Variants of a minibinder against a bacterial four helix bundle protein

The target was a bacterial four helix bundle protein: MTKQELENRLIDFAASIILLTITFEKNYAGNHLLGQITRSSTSPALNYGEAQSAESKKDFIHKMGICLKELRETFVCLKIIEKANLSTDHERLTRAKTEANQLISIFVSSIKTSKNNP

The starting binder was: LSHLGPEELVAEVEKRIKEGAKSDDKAAAFALEFFAQDLSPAQLEALEKGFENFIERAKKAKESGDTKEFGKDPDDFERLAKILLVVVREKRAQ

This is the structural model for those sequences.
């Protein structure tokens, strides 16, 4: 997978989360999770771009770690939304959970590879 | 936002993106507030063209080193606008 392909995948993921949030229940829990997931789902695309311009390997690993943290937060938010029935768009929710897991795996592997290759 | 004409809407959205890129939290909140509204086909078309133009301006500012519009971080504006462009295109296809 190229850097550009991963960047586009992160952009598409962020957009899919924004589209999912339109379906959230308009109550305290839904509104709270909506704010959290929108921030955590858009941050990886922004931080991955900065990681590609990193000044050192240590800086790269740090910025990739931020992306990974935000993807894990997004996945947890998606699980809460599903468990609490806060969205009616079950198909988009399932697709978002699957994509989040795949992106998490990519970032874990990339960080591991970078740490093992001085 | 849904009551603005197409040109006014594009201008307001560009203003909000520039304000939001100064704060990651504000960028996310703007995207949510904005796309929760019902937008007309004409408004969506204007936004798609506006985002395409905004992205191109950000790319050119990066290439030229011009800091007038986007300051030192045109990449952040470009990426945020790309996310919103995908959202607009999806809503237009519905």
């Amino acid at each position: 997978m190229t850097k550009q392909e991963l960047e586009n995948r992160l952009i598409d993921f962020a957009a899919s989360i924004i589209l999912l949030t339109i379906t959230f229940e308009k109550n305290y829990a839904g509104n709270h999770l909506l704010g959290q997931i929108t921030r955590s789902s858009t941050s990886p695309a922004l931080n991955y771009g900065e990681a590609q311009s990193a000044e050192s390997k240590k800086d790269f690993i740090h910025k990739m770690g931020i992306c990974l943290k935000e993807l894990r937060e997004t996945f947890v938010c998606l699980k809460i939304i599903e468990k609490a029935n806060l969205s009616t768009d079950h198909e988009r929710l399932t697709r978002a959970k699957t994509e989040a897991n795949q992106l998490i795996s990519i970032f874990v592997s990339s960080i591991k590879t970078s740490k093992n290759n001085p | 936002l849904s009551h603005l004409g197409p040109e006014e809407l594009v201008a307001e959205v560009e203003k909000r993106i520039k304000e939001g890129a100064k704060s990651d939290d504000k960028a996310a909140a703007f995207a949510l507030e904005f796309f929760a509204q019902d937008l007309s086909p004409a408004q969506l078309e204007a936004l798609e063209k506006g985002f395409e133009n905004f992205i191109e301006r950000a790319k050119k500012a990066k290439e030229s080193g011009d800091t007038k519009e986007f300051g030192k971080d045109p990449d952040d504006f470009e990426r945020l606008a790309k996310i919103l462009l995908v959202v607009v295109r999806e809503k237009r296809a519905q």

All structures and outcomes below were computed rather than measured, so they are plausible but untested predictions.

The I83L mutant's predicted affinity sank below that of the starting design. In binder helix 4, Ile83 had rested against target Ile11, Ala14, Ala15 and Thr42. Leucine traded the Ile11 contact for Ile18. Both side chains are hydrophobic and equal in size, so the position of the branch probably mattered.

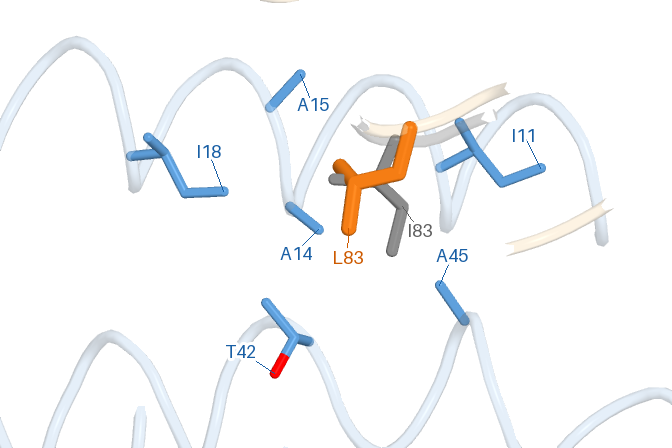
The I83L swap, with the old side chain gray, the new one orange and target residues, including Ile11, Ala14, Ala15, Ile18 and Thr42, blue. Here and below, any dashes link polar atoms that lie close in one sampled model; the text follows the consensus of the predictions, so the two can differ.

All told, the K82V mutant was predicted to bind more weakly than the parent sequence. Lysine and valine at this helix 4 position both touched target Ile11, so the contacts did not explain the drop.

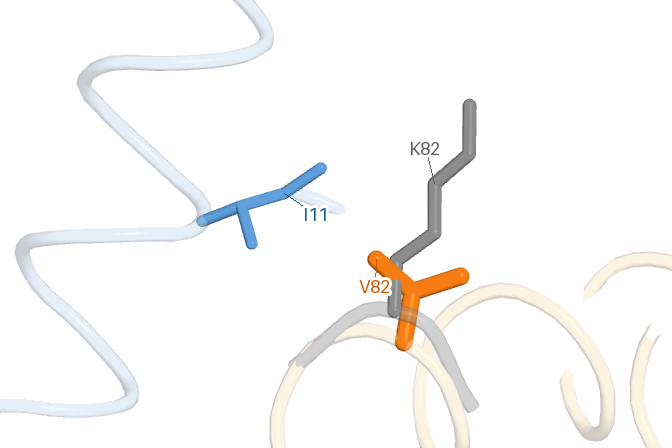
K82V beside target Ile11.

The computed effect of I83Q+E90I on binding was strongly negative. Binder Ile83 had occupied the largely nonpolar patch around target Ala14, while Glu90, further along helix 4, had leaned on target Leu19. The mutant could not be placed reliably on the target. Burying a polar glutamine may have been costly, but neither swap could be blamed alone.

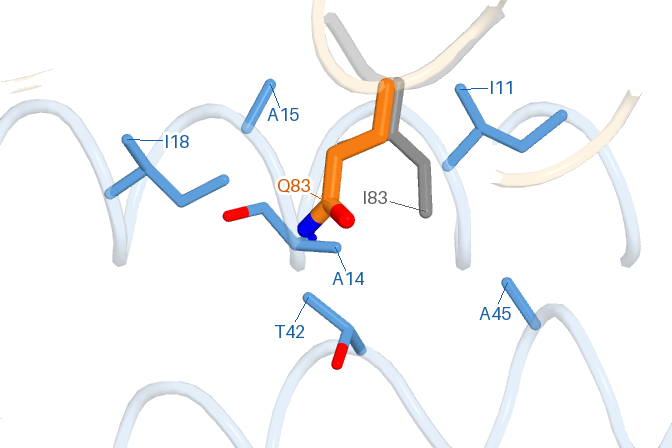
I83Q laid onto the parent sequence's pose, near target Ile11, Ala14, Ala15 and Thr42.

Made alone, E90M sharply lowered the modelled affinity. Methionine might seem a natural partner for target Leu19, but this mutant also lacked a dependable pose. Both mutants with a hydrophobic residue at binder position 90 had now fared badly, hinting that glutamate contributed more than packing.

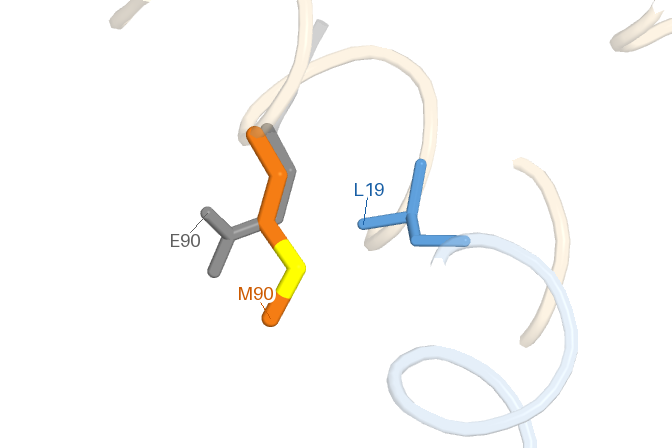
E90M beside target Leu19.

Modelling R79H suggested essentially unchanged binding, and the parent sequence stayed. Arg79 in binder helix 4 had formed a salt bridge with target Glu7 and touched Leu46 and Gly49. Histidine instead lay against Glu7 and hydrogen-bonded to it and to the backbone of target Ala45, apparently an even exchange.

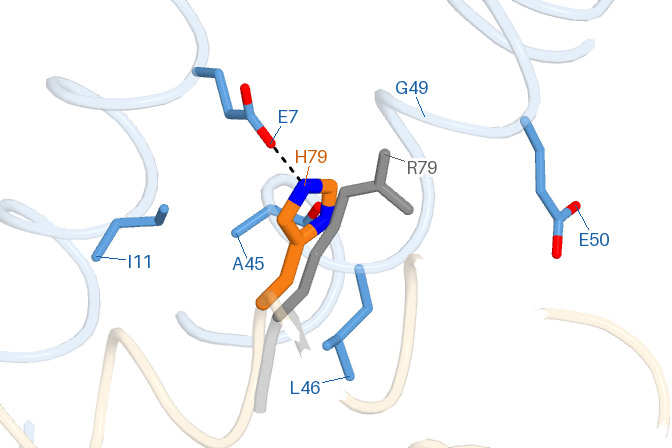
R79H among target Glu7, Ala45, Leu46 and Gly49.

The L32W mutant's predicted affinity rose above that of the parent sequence, and the swap was carried forward. In binder helix 2, Leu32 had contacted target Thr21, Leu34 and Thr38. Tryptophan kept only Leu34 of these and reached target Lys26. Elsewhere, binder Leu80 met target Leu46, while binder Phe35 left target Ile18. Either the broad ring or the rearranged packing could have supplied the gain.

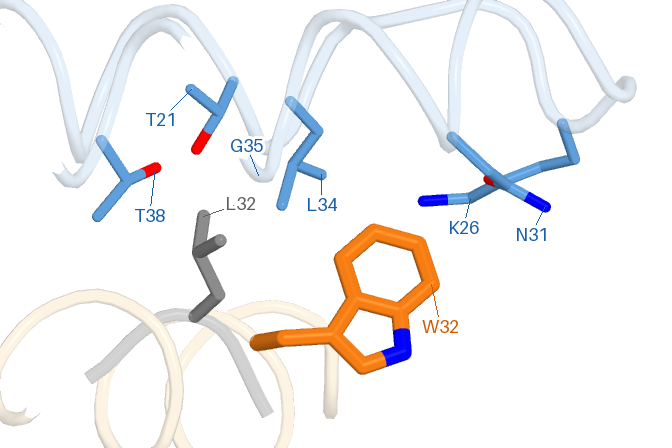
L32W near target Thr21, Lys26, Leu34 and Thr38.

On balance, the F35V mutant was expected to bind more weakly, and it was set aside. Phe35 in binder helix 2 had touched target Ile22, whereas valine met Ile18, Leu19 and Ile22. However, binder Leu80 and Ile83 lost their respective contacts with target Leu46 and Thr42. The smaller side chain may have settled in at the expense of helix 4.

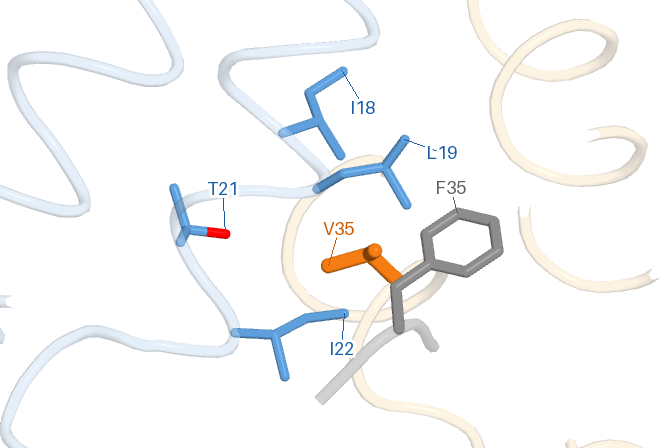
F35V near target Ile18, Leu19 and Ile22.

The predicted effect of W32L+V86T on binding was negative, so the binder kept Trp32. The restored leucine touched target Leu34 and Thr38 but not Lys26. In helix 4, threonine sat against target Ala15 as valine had, bringing a hydroxyl to a nonpolar contact. Either swap could have contributed to the loss.

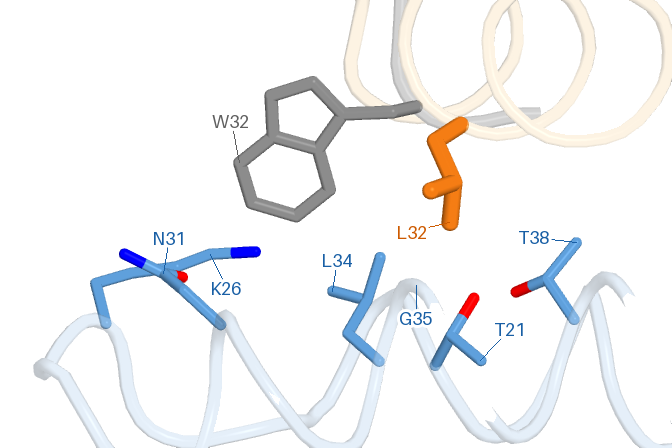
W32L near target Lys26, Leu34 and Thr38.

Together, F35V+D76R raised the computed affinity, and this mutant became the parent sequence. Val35 again met target Ile18, Leu19 and Ile22. In binder helix 4, Asp76 had held a negative charge close to target Glu50. Arginine removed that pairing, lay along target Leu46 and hydrogen-bonded to Asn47. Binder Asp24 also gained hydrogen bonds to target Ser43 and Asn47. Since F35V alone had ranked lower, the improvement pointed to D76R, probably through relieved repulsion and the added contacts.

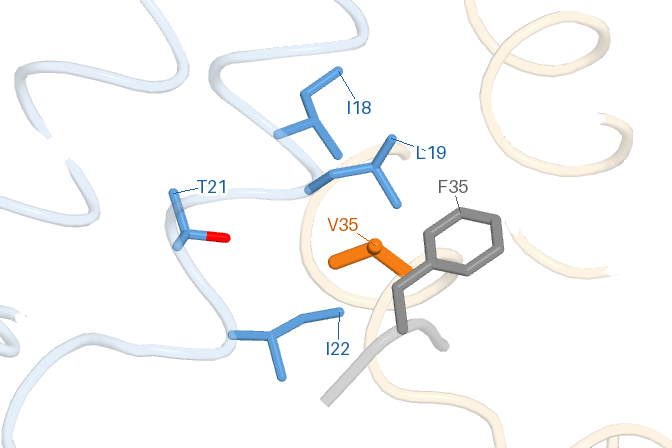
The F35V swap with target Ile18, Leu19, Thr21 and Ile22.

Modelling A31W+W32F suggested poorer binding, and neither helix 2 swap was kept. Binder Ala31 had touched only target Ile18, and tryptophan extended to Thr38 and Thr42. Phenylalanine at binder position 32 retained target Leu34. Meanwhile, binder Asp24 lost its bond to target Asn47, and binder Val35 left target Leu19. Extra bulk may have displaced the helix, though the swaps were not tested separately.

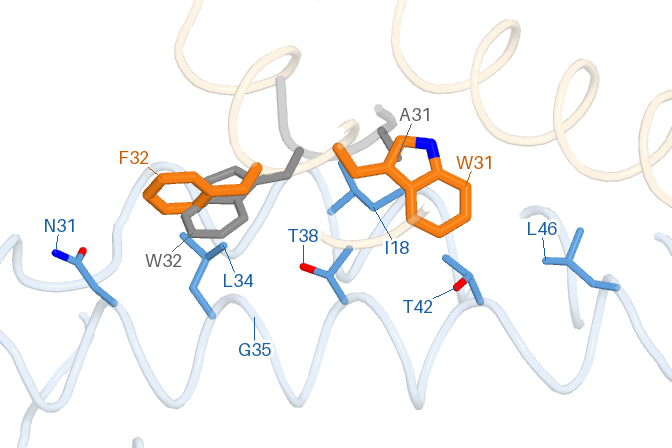
A31W+W32F among target Ile18, Leu34, Thr38 and Thr42.

The L39P mutant's predicted affinity stayed about level with that of the parent sequence, which was retained. Neither leucine nor proline in this binder loop made lasting contact with the target, which probably explained the tolerance.

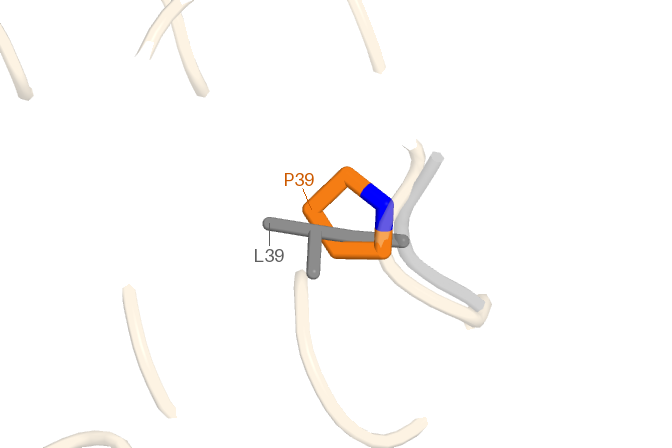
L39P, with no target residue close enough to be drawn.

Overall, the D25N+S40T mutant was computed to bind much as before and was not adopted. In binder helix 2, both aspartate and asparagine at position 25 only grazed target Arg39. Loop position 40 had no consistent target partner as serine or threonine, so little seemed to be at stake.

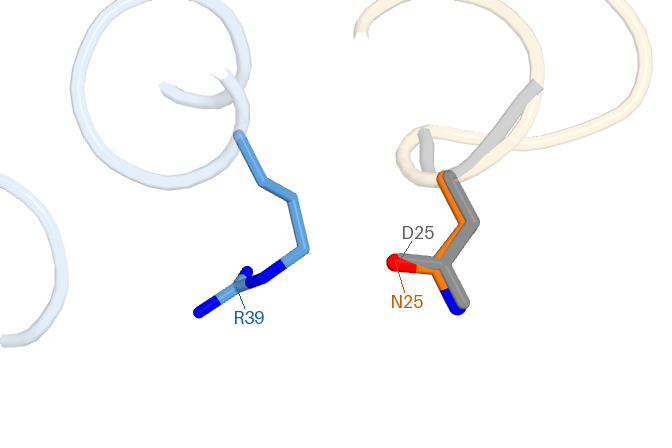
D25N beside target Arg39.

The modelled effect of D24S+V87P on binding was severely negative. Asp24 in binder helix 2 had hydrogen-bonded to target Ser43 and Asn47, which the shorter serine scarcely reached. Val87 in helix 4 had contacted target Ala15 and Leu19, and proline kept only Leu19. Lost hydrogen bonds and proline's tendency to disrupt helices were both plausible causes.

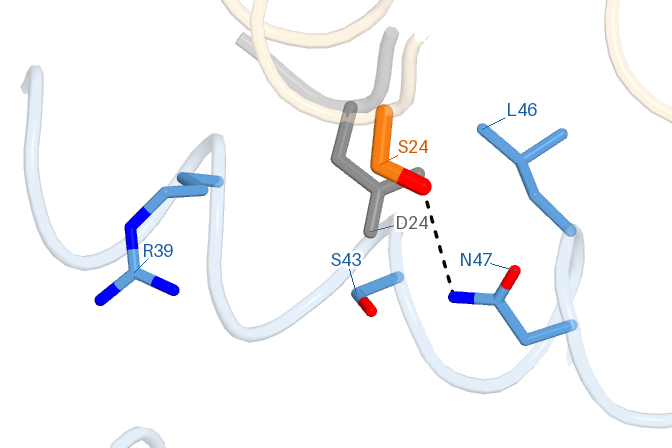
D24S near target Arg39, Ser43, Leu46 and Asn47.

The single swap D24P greatly lowered the predicted affinity. Proline still touched target Ser43 but could not reproduce aspartate's hydrogen bonds to Ser43 and Asn47, and it may also have strained the backbone. A new salt bridge between binder Arg76 and target Glu50 apparently did not compensate.

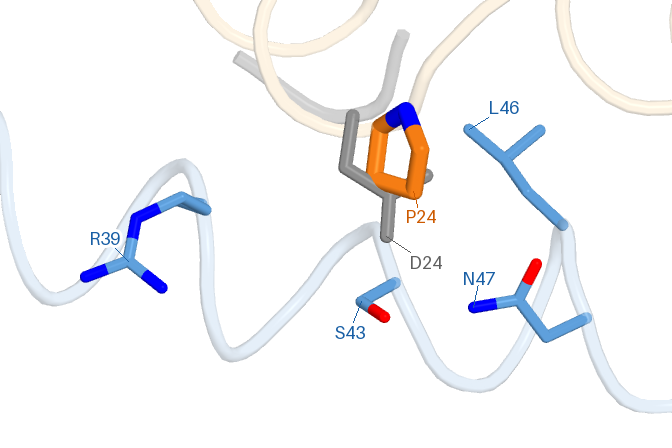
D24P near target Arg39, Ser43, Leu46 and Asn47.

Calculations on D25W suggested roughly unchanged binding, so the binder kept Asp25. Tryptophan rested against target Arg39, which aspartate had only brushed. This position probably lay at the rim of the interface, where a large ring had room but added little.

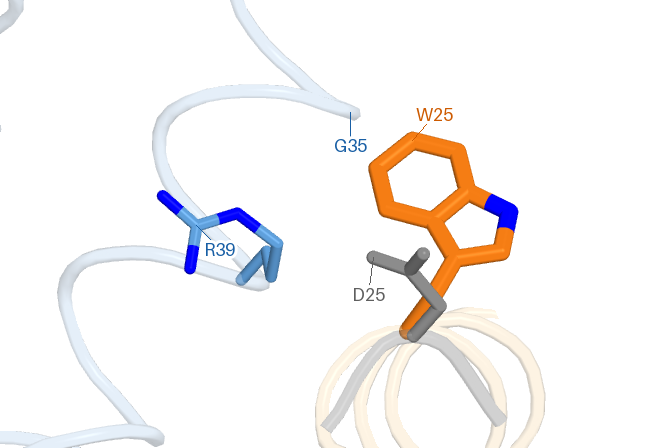
D25W beside target Gly35 and Arg39.

The A28M mutant's predicted affinity fell far below that of the parent sequence. Ala28 in binder helix 2 had fitted against target Thr38 and Arg39. Methionine added target Gly35, but binder Asp24 lost its hold on target Ser43 and Asn47. The longer side chain probably wedged this end of the helix away from the target.

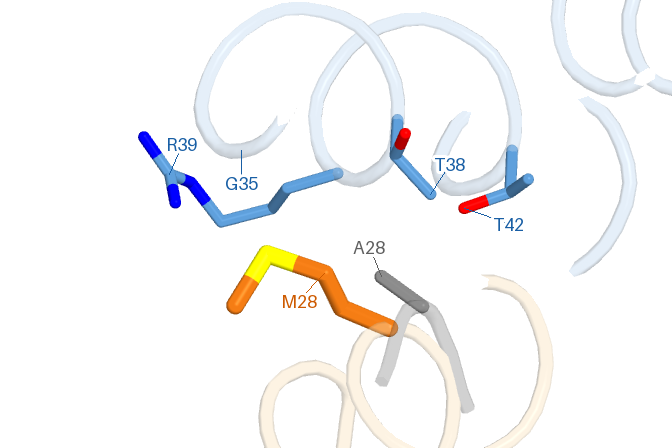
A28M among target Gly35, Thr38, Arg39 and Thr42.

All told, the W32L mutant was predicted to bind more strongly, and the swap was kept. In this parent sequence, binder Trp32 touched only target Leu34 and no longer reached Lys26. Leucine held Leu34 and recovered target Thr21 and Thr38. Tryptophan had been preferred alongside binder Phe35 and Asp76, so the reversal suggested that Val35 and Arg76 had changed how helix 2 was seated.

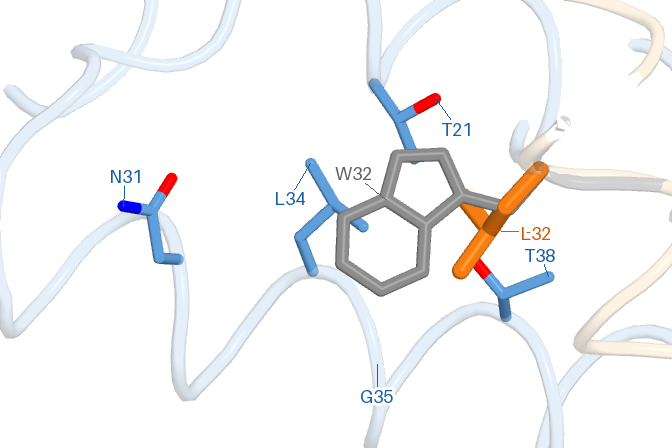
W32L near target Thr21, Leu34 and Thr38.

The best design overall differed from the start only by F35V+D76R. It ranked far above the start and had a confidently predicted interface.

Its sequence was: LSHLGPEELVAEVEKRIKEGAKSDDKAAAFALEFVAQDLSPAQLEALEKGFENFIERAKKAKESGDTKEFGKDPDRFERLAKILLVVVREKRAQ

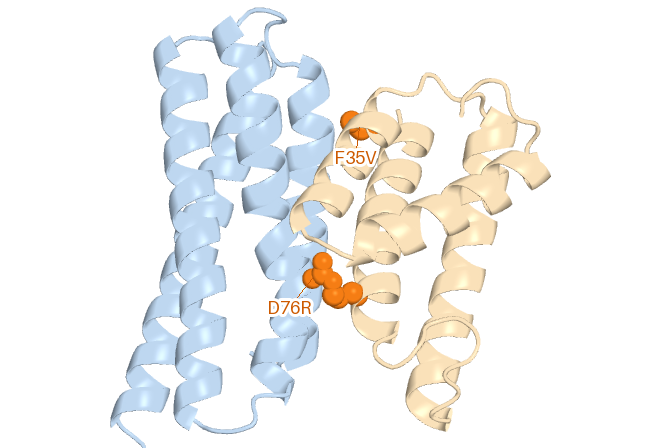
The whole final complex, with the target pale blue, the binder pale orange and the side chains changed by F35V+D76R as orange spheres.

The predictions favored a binder that laid two helices over the target's hydrophobic strip of Ile11, Ala14, Ala15, Ile18, Leu19 and Ile22. Compact nonpolar side chains covered it: Ala31 and Val35 from binder helix 2, and Ile83, Val86 and Val87 from helix 4, flanked by Lys82 and Glu90. Isoleucine was preferred to leucine at 83, while Val35 was carried forward only alongside Arg76 and showed no benefit alone. With that pair present, binder Leu32 suited target Thr21, Leu34 and Thr38 better than tryptophan did.

On the polar side, the predictions favored binder Asp24 bonding to target Ser43 and Asn47, arginine at binder position 76 against target Leu46 and Asn47, and arginine or histidine at binder position 79 facing target Glu7. Binder positions 25, 39 and 40 tolerated the swaps tried. The predictions argued against an acid at binder position 76 near target Glu50, bulk in place of binder Ala28, and hydrophobic replacements for binder Lys82 or Glu90. They also disfavored proline at binder position 24 and, less certainly because these came in paired swaps, proline at 87 and tryptophan at 31.